User: The target is a LysR family transcriptional regulator from Alphaproteobacteria, possibly a single domain of it: MAKSDNLNRLAYFVAVFETGSFTLAAERLGVGKSIVSRQITQLERELGVFLLVRTTRKVAPSKAGQVFYMRCRKILALADQAFAEMSRMKTALQ

The starting nanobody, numbered sequentially along its chain, is: QVQLQESGGGLVQAGGSLRLSCAASGTTFSSKNVGWYRQAPGKERELVAGIVASGVTFYADSVKGRFTISRDNAKNTVYLQMNSLKPEDTAVYYCAVARESYYGAYFGPAYWGQGTQVTVSS

Co-folded model of the target and the binder:
């Protein structure tokens, strides 16, 4: 089981999966490209599997990466929903 | 304003095929995460297939190998080719597009179509 401090790393992985690019993922997240790469490498080390494969000039998900993405999507969607619910509560209390 | 319009649903015999289409106005699909969802009576809406900005596709286990999502950027349209249909595929099918968010993933689509009914008879 991944440690709870891996939750932020899920966002880095998801951004690279969806954009196909470390550069575009870094831009989306507002962080340096080296941070994105390091966080994903650390995540892969802790999981013991590669999530991304660099074949010719592209970054693509591995089979494990596709499986993991499906889970990460649900986790991050629940987090986003939690923040949205609090925003709706703030409006209702005004 | 973003509008999504699904088409291609209907009644089909088990083992048959249908192709669903989703056309967008007010946004483009070419750089966005787009998904097909379905909802059977009494069940929660579930993701069936998605295509992310990079073009990578992903599928629910229940449809893998039978359904194919694709995107035609020139027509601003996303398709769901459904083969080897089973009665358990009976549901209302929805097209949905994600808004950019902090996390950049499918965190609950921002815009939905009205849905198209697919009924698979045994």
């Amino acid at each position: 089981m991944a440690k709870s401090d891996n939750l932020n790393r899920l966002a880095y992985f998801v951004a690279v999966f969806e954009t196909g690019s470390f550069t575009l993922a870094a831009e989306r997240l507002g962080v340096g490209k080296s941070i994105v790469s390091r966080q994903i490498t650390q995540l892969e080390r802790e999981l013991g599997v590669f999530l991304l494969v660099r074949t010719t000039r592209k970054v693509a998900p591995s089979k494990a990466g596709q499986v993991f993405y499906m889970r990460c999507r649900k986790i991050l969607a629940l987090a986003d929903q939690a923040f949205a619910e609090m925003s709706r509560m703030k409006t209702a209390l005004q | 304003q973003v509008q999504l319009q699904e088409s291609g649903g209907g009644l089909v015999q088990a083992g048959g095929s249908l192709r669903l289409s989703c056309a967008a106005s007010g946004t483009t699909f070419s750089s966005k995460n787009v998904g097909w969802y379905r909802q059977a009576p009494g069940k929660e809406r579930e993701l069936v297939a998605g295509i992310v900005a990079s073009g990578v596709t992903f599928y629910a286990d229940s449809v893998k190998g039978r359904f194919t999502i694709s995107r035609d950027n020139a027509k601003n349209t996303v398709y769901l080719q459904m083969n080897s249909l089973k009665p358990e595929d009976t549901a209302v099918y929805y097209c949905a597009v994600a808004r950019e968010s902090y996390y950049g993933a499918y965190f609950g689509p921002a815009y939905w179509g009205q849905g198209t009914q697919v009924t698979v008879s045994s």

All structures and outcomes here are computed predictions about the interface, and none has been checked by experiment.

What does Asn33Asp do in the binder's CDR1?

Reply: Asn33 hydrogen-bonds to target Glu18. The design scores below the start, which remains the reference. No reliable pose emerges, plausibly because an amide that can donate a hydrogen bond becomes a negative charge facing another.

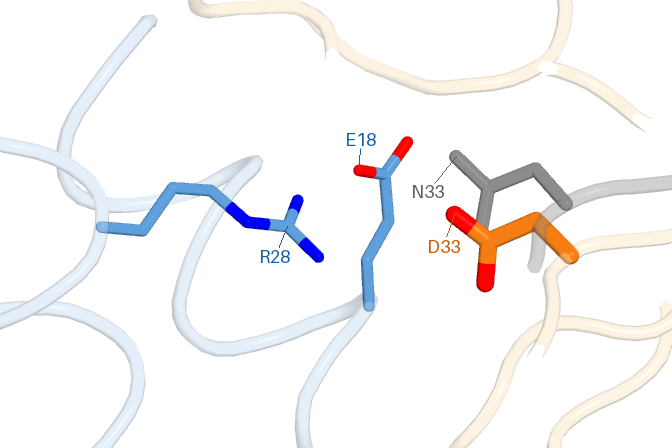
Asn33Asp beside target Glu18 and Arg28, with the old side chain gray, the new one orange and target residues blue. The close-ups each come from a single predicted structure, whose polar contacts are dashed; the discussion ignores those that don't recur across predictions.

User: What about Tyr103Phe, in CDR3?

Reply: Tyr103 only grazes target Leu76 and Phe83. This design scores above the reference and replaces it. Phe103 packs against target Ala79, Asp80 and Phe83, while binder Tyr102 gains contact with target Ala84. Without its hydroxyl, the ring probably settles more easily onto this largely nonpolar helical surface.

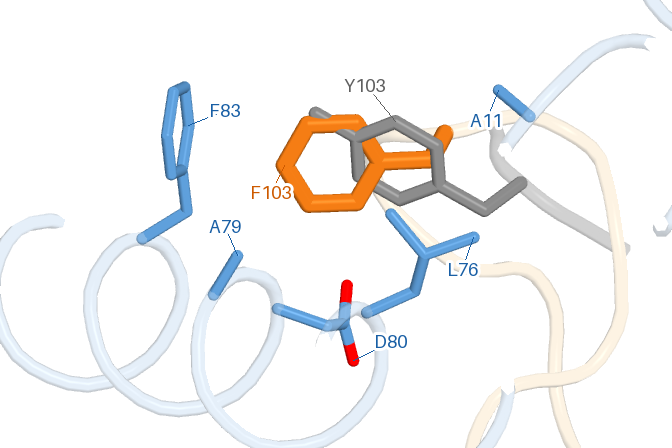
Tyr103Phe with target Leu76, Ala79, Asp80 and Phe83.

User: How does Ser54Met fare in CDR2?

Reply: Ser54 hydrogen-bonds to the backbone of target Phe17, shares a backbone-to-backbone hydrogen bond with Glu18 and rests against Thr19. Methionine scores far below the reference, with no dependable pose. A long side chain that lacks a hydroxyl likely fits poorly so close to the target's backbone.

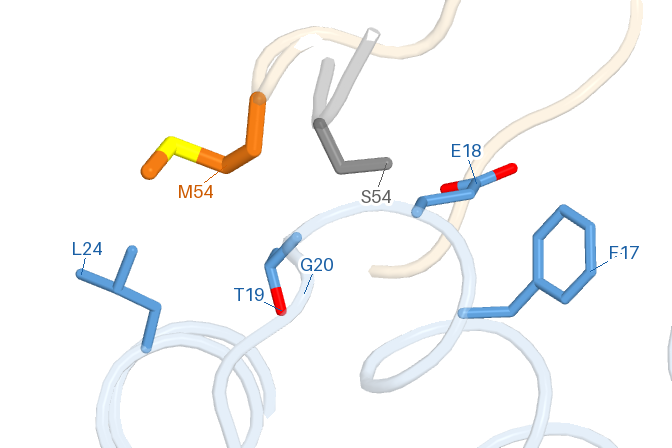
Ser54Met near target Phe17, Glu18, Thr19 and Gly20.

User: And Ala53Ile/Ala105Val together?

Reply: In CDR2, Ala53 makes a backbone-to-backbone hydrogen bond with target Glu18. In CDR3, Ala105 brushes target Val14, Ala15, Glu18 and Arg28. The pair scores above the reference, and both mutations carry forward. Ile53 keeps the backbone bond, Val105 packs against target Val14 and Ala15, and binder Phe103 now reaches target Leu76. Fuller nonpolar packing may explain the gain, but neither mutation can be credited alone.

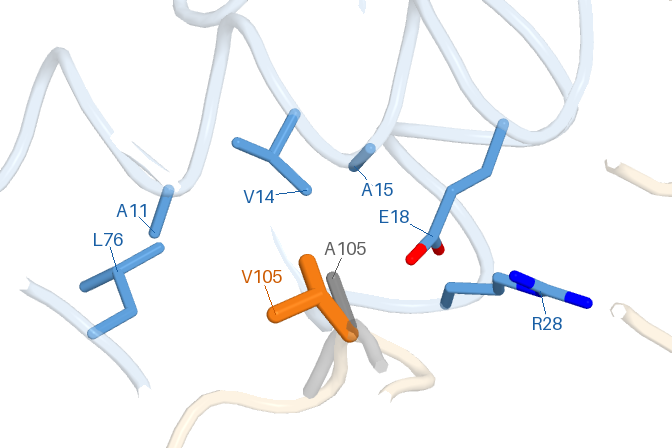
Ala105Val with target Val14, Ala15, Glu18 and Arg28.

User: What happens with Tyr59Phe/Gly104Tyr?

Reply: Tyr59 in CDR2 hardly meets target Met70, and Gly104 in CDR3 skims target Arg28 and Leu29. The result is a score far below the reference. Both new residues stay marginal, while binder Ser101 loses target Asp80 and binder Phe103 loses target Leu76 and Ala79. Replacing a flexible glycine could reshape CDR3, though the two mutations are not separated.

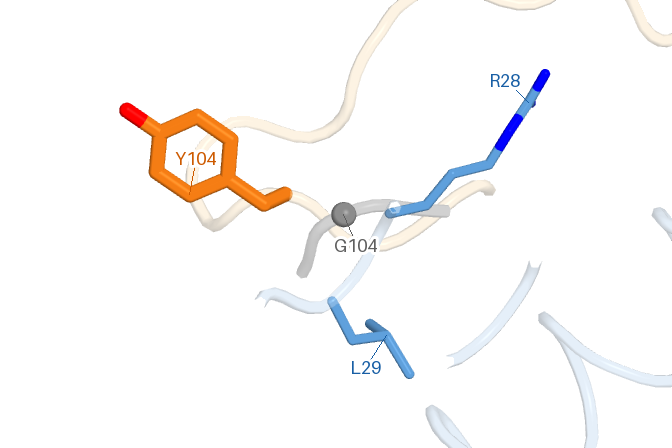
Gly104Tyr near target Arg28 and Leu29.

User: What does Tyr106Trp change in CDR3?

Reply: Tyr106 hydrogen-bonds through its backbone to target Glu18 and lies against target Arg28. Tryptophan scores below the reference. It keeps both interactions, so the contacts do not explain the drop.

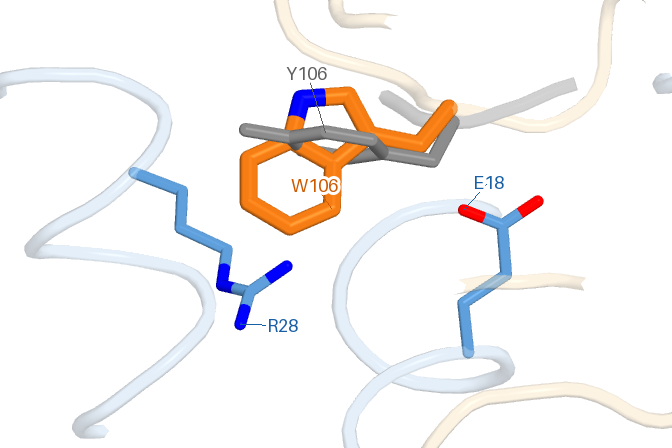
Tyr106Trp with target Glu18 and Arg28.

User: How about Ser101Ala, in the same loop?

Reply: Ser101 sits against target Asp80. With alanine, the design scores far below the reference. Ala101 scarcely reaches Asp80, binder Tyr102 loses target Ala84, and binder Phe103 loses target Ala79 and Asp80. The serine hydroxyl may help hold this stretch of CDR3 against the helix.

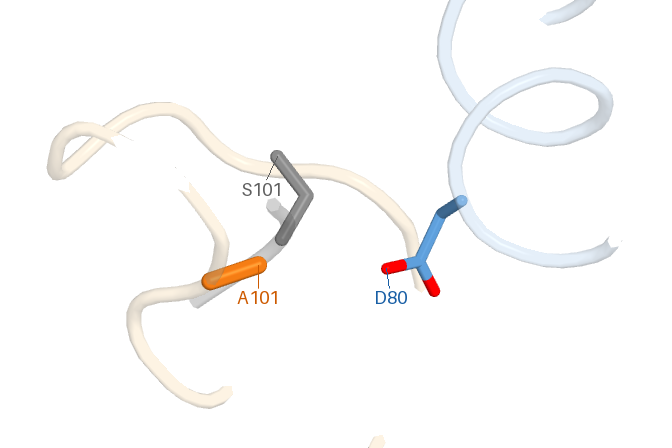
Ser101Ala beside target Asp80.

User: Where does Ser54Asn land?

Reply: Ser54 still bonds to the backbones of target Phe17 and Glu18 and touches Thr19. Asparagine scores below the reference. It preserves those interactions and adds contact with target Gly20, but binder Asn33 stops packing against target Glu18. The larger polar group may subtly shift how the binder sits.

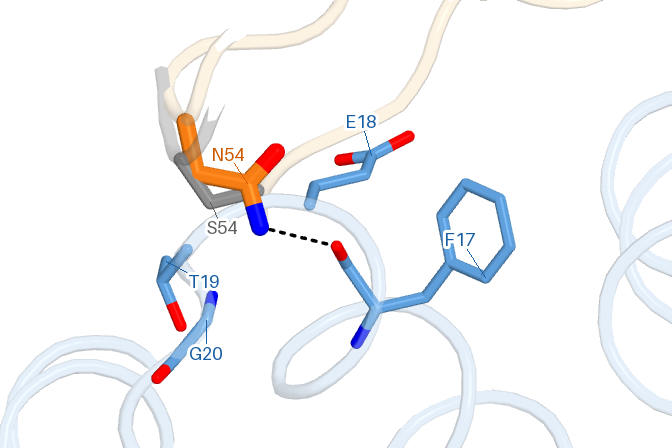
Ser54Asn with target Phe17, Glu18, Thr19 and Gly20.

User: And Ser54Thr?

Reply: This adds a methyl group to the serine that meets target Phe17, Glu18 and Thr19. The design scores far below the reference and yields no trustworthy pose. A hydroxyl alone is apparently not enough. Taken with methionine and asparagine, this suggests little room for anything larger than serine.

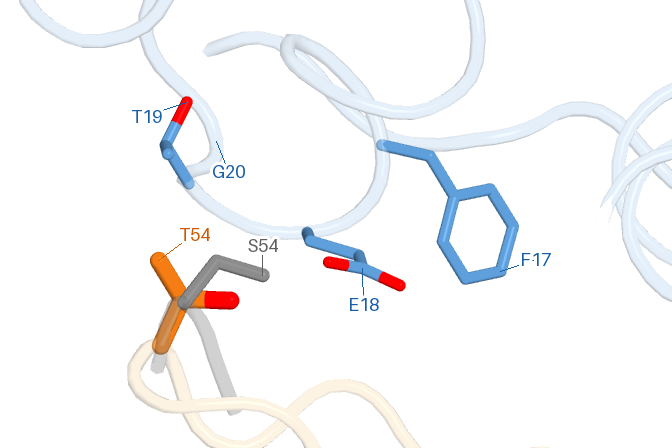
Ser54Thr near target Phe17, Glu18, Thr19 and Gly20.

User: What comes of Tyr102Glu in CDR3?

Reply: Tyr102 bonds through its backbone to target Asp80 and packs against target Phe83 and Ala84. Glutamate scores below the reference. It leaves that helix and only grazes target Arg28. Binder Phe103 and Phe107 lose target Asp80, and binder Tyr106 trades target Arg28 for Asp80. Losing the ring and placing a negative charge near Asp80 probably both unsettle the loop.

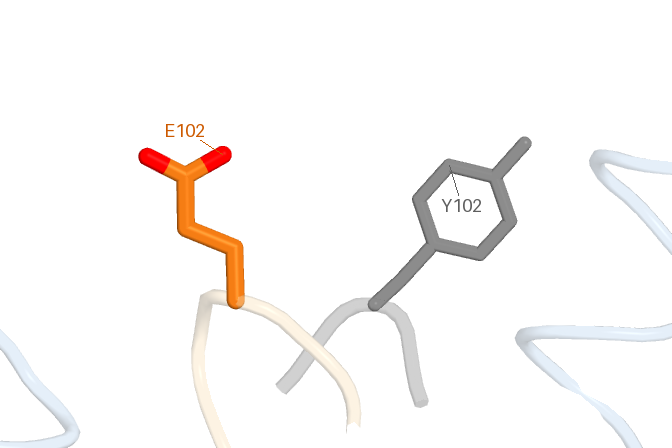
Tyr102Glu, with the old binder laid onto the new pose and no target residue near enough to draw.

User: What about Tyr106Glu?

Reply: Tyr106 has its backbone bond to target Glu18 and its ring against target Arg28. This design scores below the reference. Glu106 keeps the bond but loses Arg28, forming no salt bridge despite the opposite charge. Since tryptophan also falls short, the site seems to favor tyrosine's particular shape.

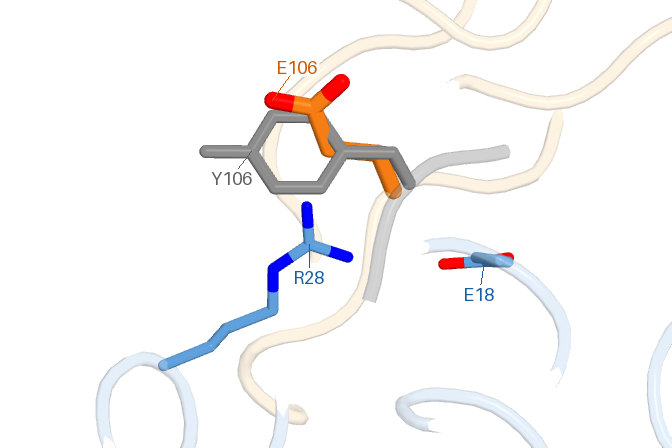
Tyr106Glu with target Glu18 and Arg28.

User: How does Asn33Asp behave on the current reference?

Reply: Here Asn33 both hydrogen-bonds to target Glu18 and packs against it. Aspartate again scores below the reference. The packing remains, but the hydrogen bond gives way to two negative charges close together, supporting repulsion as the explanation.

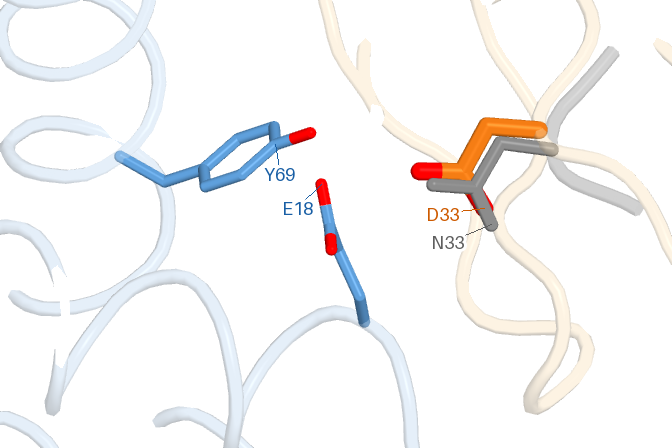
Asn33Asp near target Glu18 and Tyr69.

User: What does Phe107Gly do in CDR3?

Reply: Phe107 lies against target Arg73, Leu76, Ala77 and Asp80. The design scores about level with the reference, which stays in place. Gly107 just brushes Ala77. Elsewhere, binder Val52 gains target Tyr69, and binder Ser54 loses its bond to target Phe17. Despite its contacts, the ring seems to bring little net benefit.

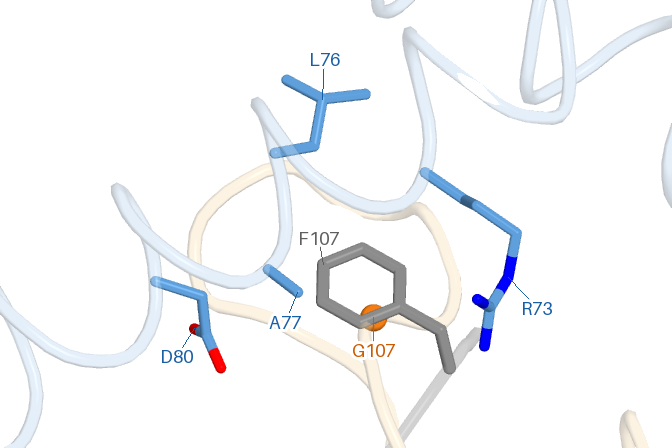
Phe107Gly with target Arg73, Leu76, Ala77 and Asp80.

User: And the pair Ile53Tyr/Arg99Tyr?

Reply: Ile53 has the backbone bond to target Glu18, and Arg99 in CDR3 forms a salt bridge with target Asp80. Together the mutations score far below the reference. Tyr53 keeps the bond and adds packing against target Thr19 and Leu24, while Tyr99 makes no consistent target contact. The lost salt bridge is a plausible cause, but the bulk at position 53 could also contribute.

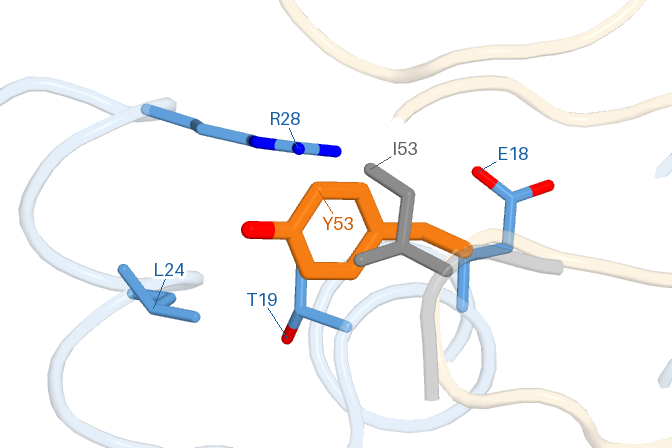
Ile53Tyr with target Glu18, Thr19, Leu24 and Arg28.

User: How does Phe107Ile compare?

Reply: It replaces the ring that touches target Arg73, Leu76, Ala77 and Asp80. Isoleucine scores above the reference, and this design takes over. Ile107 packs against Leu76 and Ala77, and its backbone now hydrogen-bonds to Arg73. A more compact side chain may let the backbone approach while retaining nonpolar packing that glycine cannot supply.

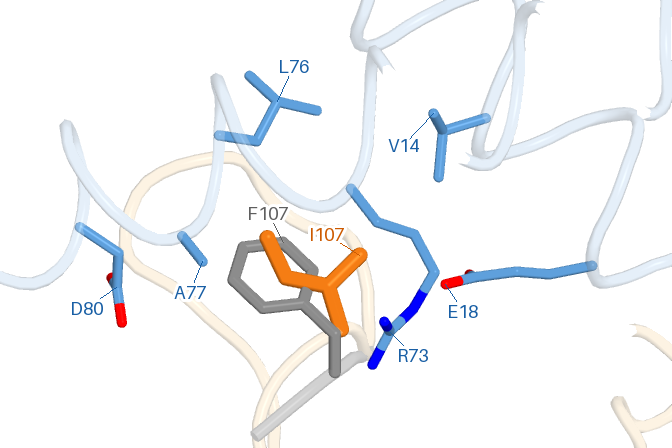
Phe107Ile with target Arg73, Leu76, Ala77 and Asp80.

User: What happens with Tyr102Lys?

Reply: Tyr102 has its backbone bond to target Asp80 and covers target Phe83 and Ala84. With lysine, the design scores below the reference. The bond and the Phe83 contact survive, but Ala84 is lost and no salt bridge appears. As both charges fare worse here, the broad aromatic surface is probably what matters.

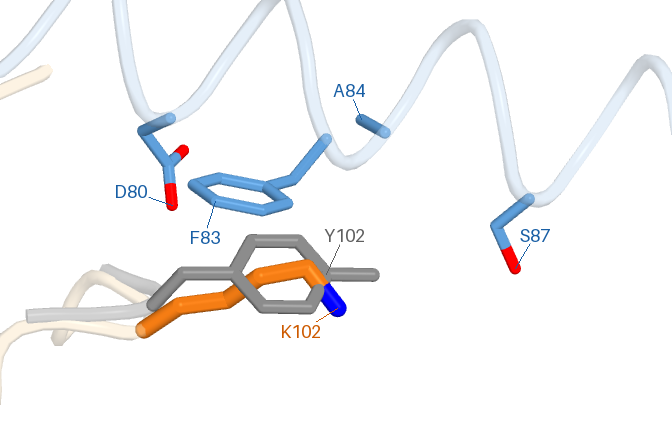
Tyr102Lys with target Asp80, Phe83, Ala84 and Ser87.

User: And Phe103Tyr?

Reply: Phe103 packs against target Leu76, Ala79, Asp80 and Phe83. Restoring the hydroxyl scores below the reference. Tyr103 keeps the other contacts but loses Asp80, consistent with the earlier suggestion that a plain ring seats better here.

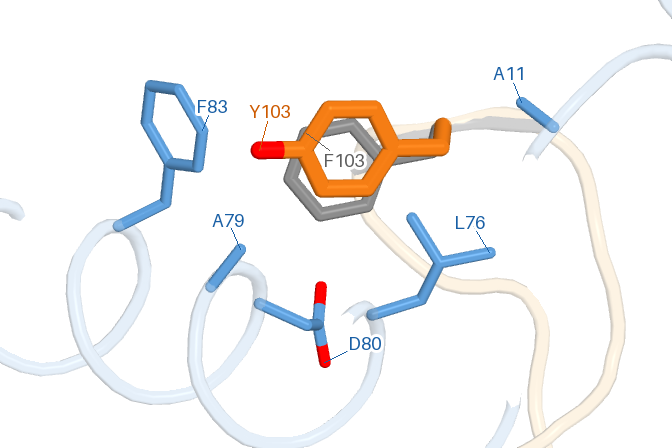
Phe103Tyr with target Leu76, Ala79, Asp80 and Phe83.

User: Which design is best overall?

Reply: The one carrying Ala53Ile/Tyr103Phe/Ala105Val/Phe107Ile scores far above the start, with moderate confidence in its predicted interface. Its sequence is: QVQLQESGGGLVQAGGSLRLSCAASGTTFSSKNVGWYRQAPGKERELVAGIVISGVTFYADSVKGRFTISRDNAKNTVYLQMNSLKPEDTAVYYCAVARESYFGVYIGPAYWGQGTQVTVSS

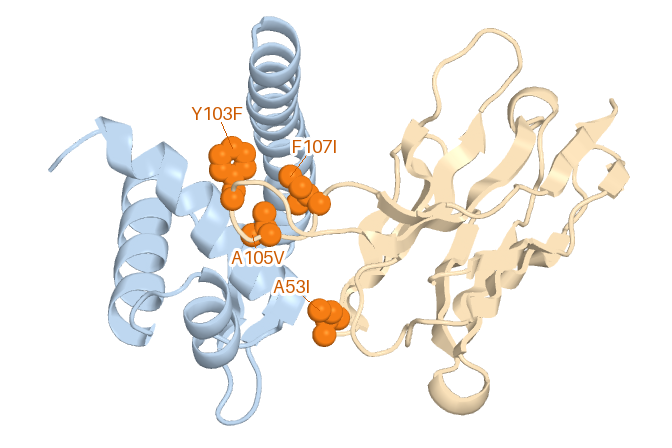
The final complex, with the target pale blue, the binder pale orange and side chains that differ from the start as orange spheres.

User: What does this target want from a binder?

Reply: The predictions favor a close polar fit around target Phe17, Glu18 and Thr19. Glu18 hydrogen-bonds to the binder's neutral Asn33 and to its backbone at positions 53, 54 and 106. Position 54 does best with the small, polar serine. Binder Val52, Val56 and Phe58 add packing across target Phe17, Pro61, Tyr69, Met70 and Arg73, though they are never varied.

Along the target helix from Arg73 to Ala84, the predictions favor well-fitted, mostly nonpolar CDR3 side chains: tyrosine at 102, phenylalanine at 103 and the compact isoleucine at 107, supported by serine at 101. Binder Tyr106 suits target Arg28. Binder Val105 covers target Val14 and Ala15, although its benefit is seen only together with Ile53.

The changes to avoid in the binder are a negative charge at 33, larger residues at 54, either charge at 102, and tryptophan or glutamate at 106. The predictions also disfavor removing the hydroxyl at 101 or adding one at 103. Keeping Gly104 and Arg99 is prudent, though the evidence for each comes only from a paired mutation.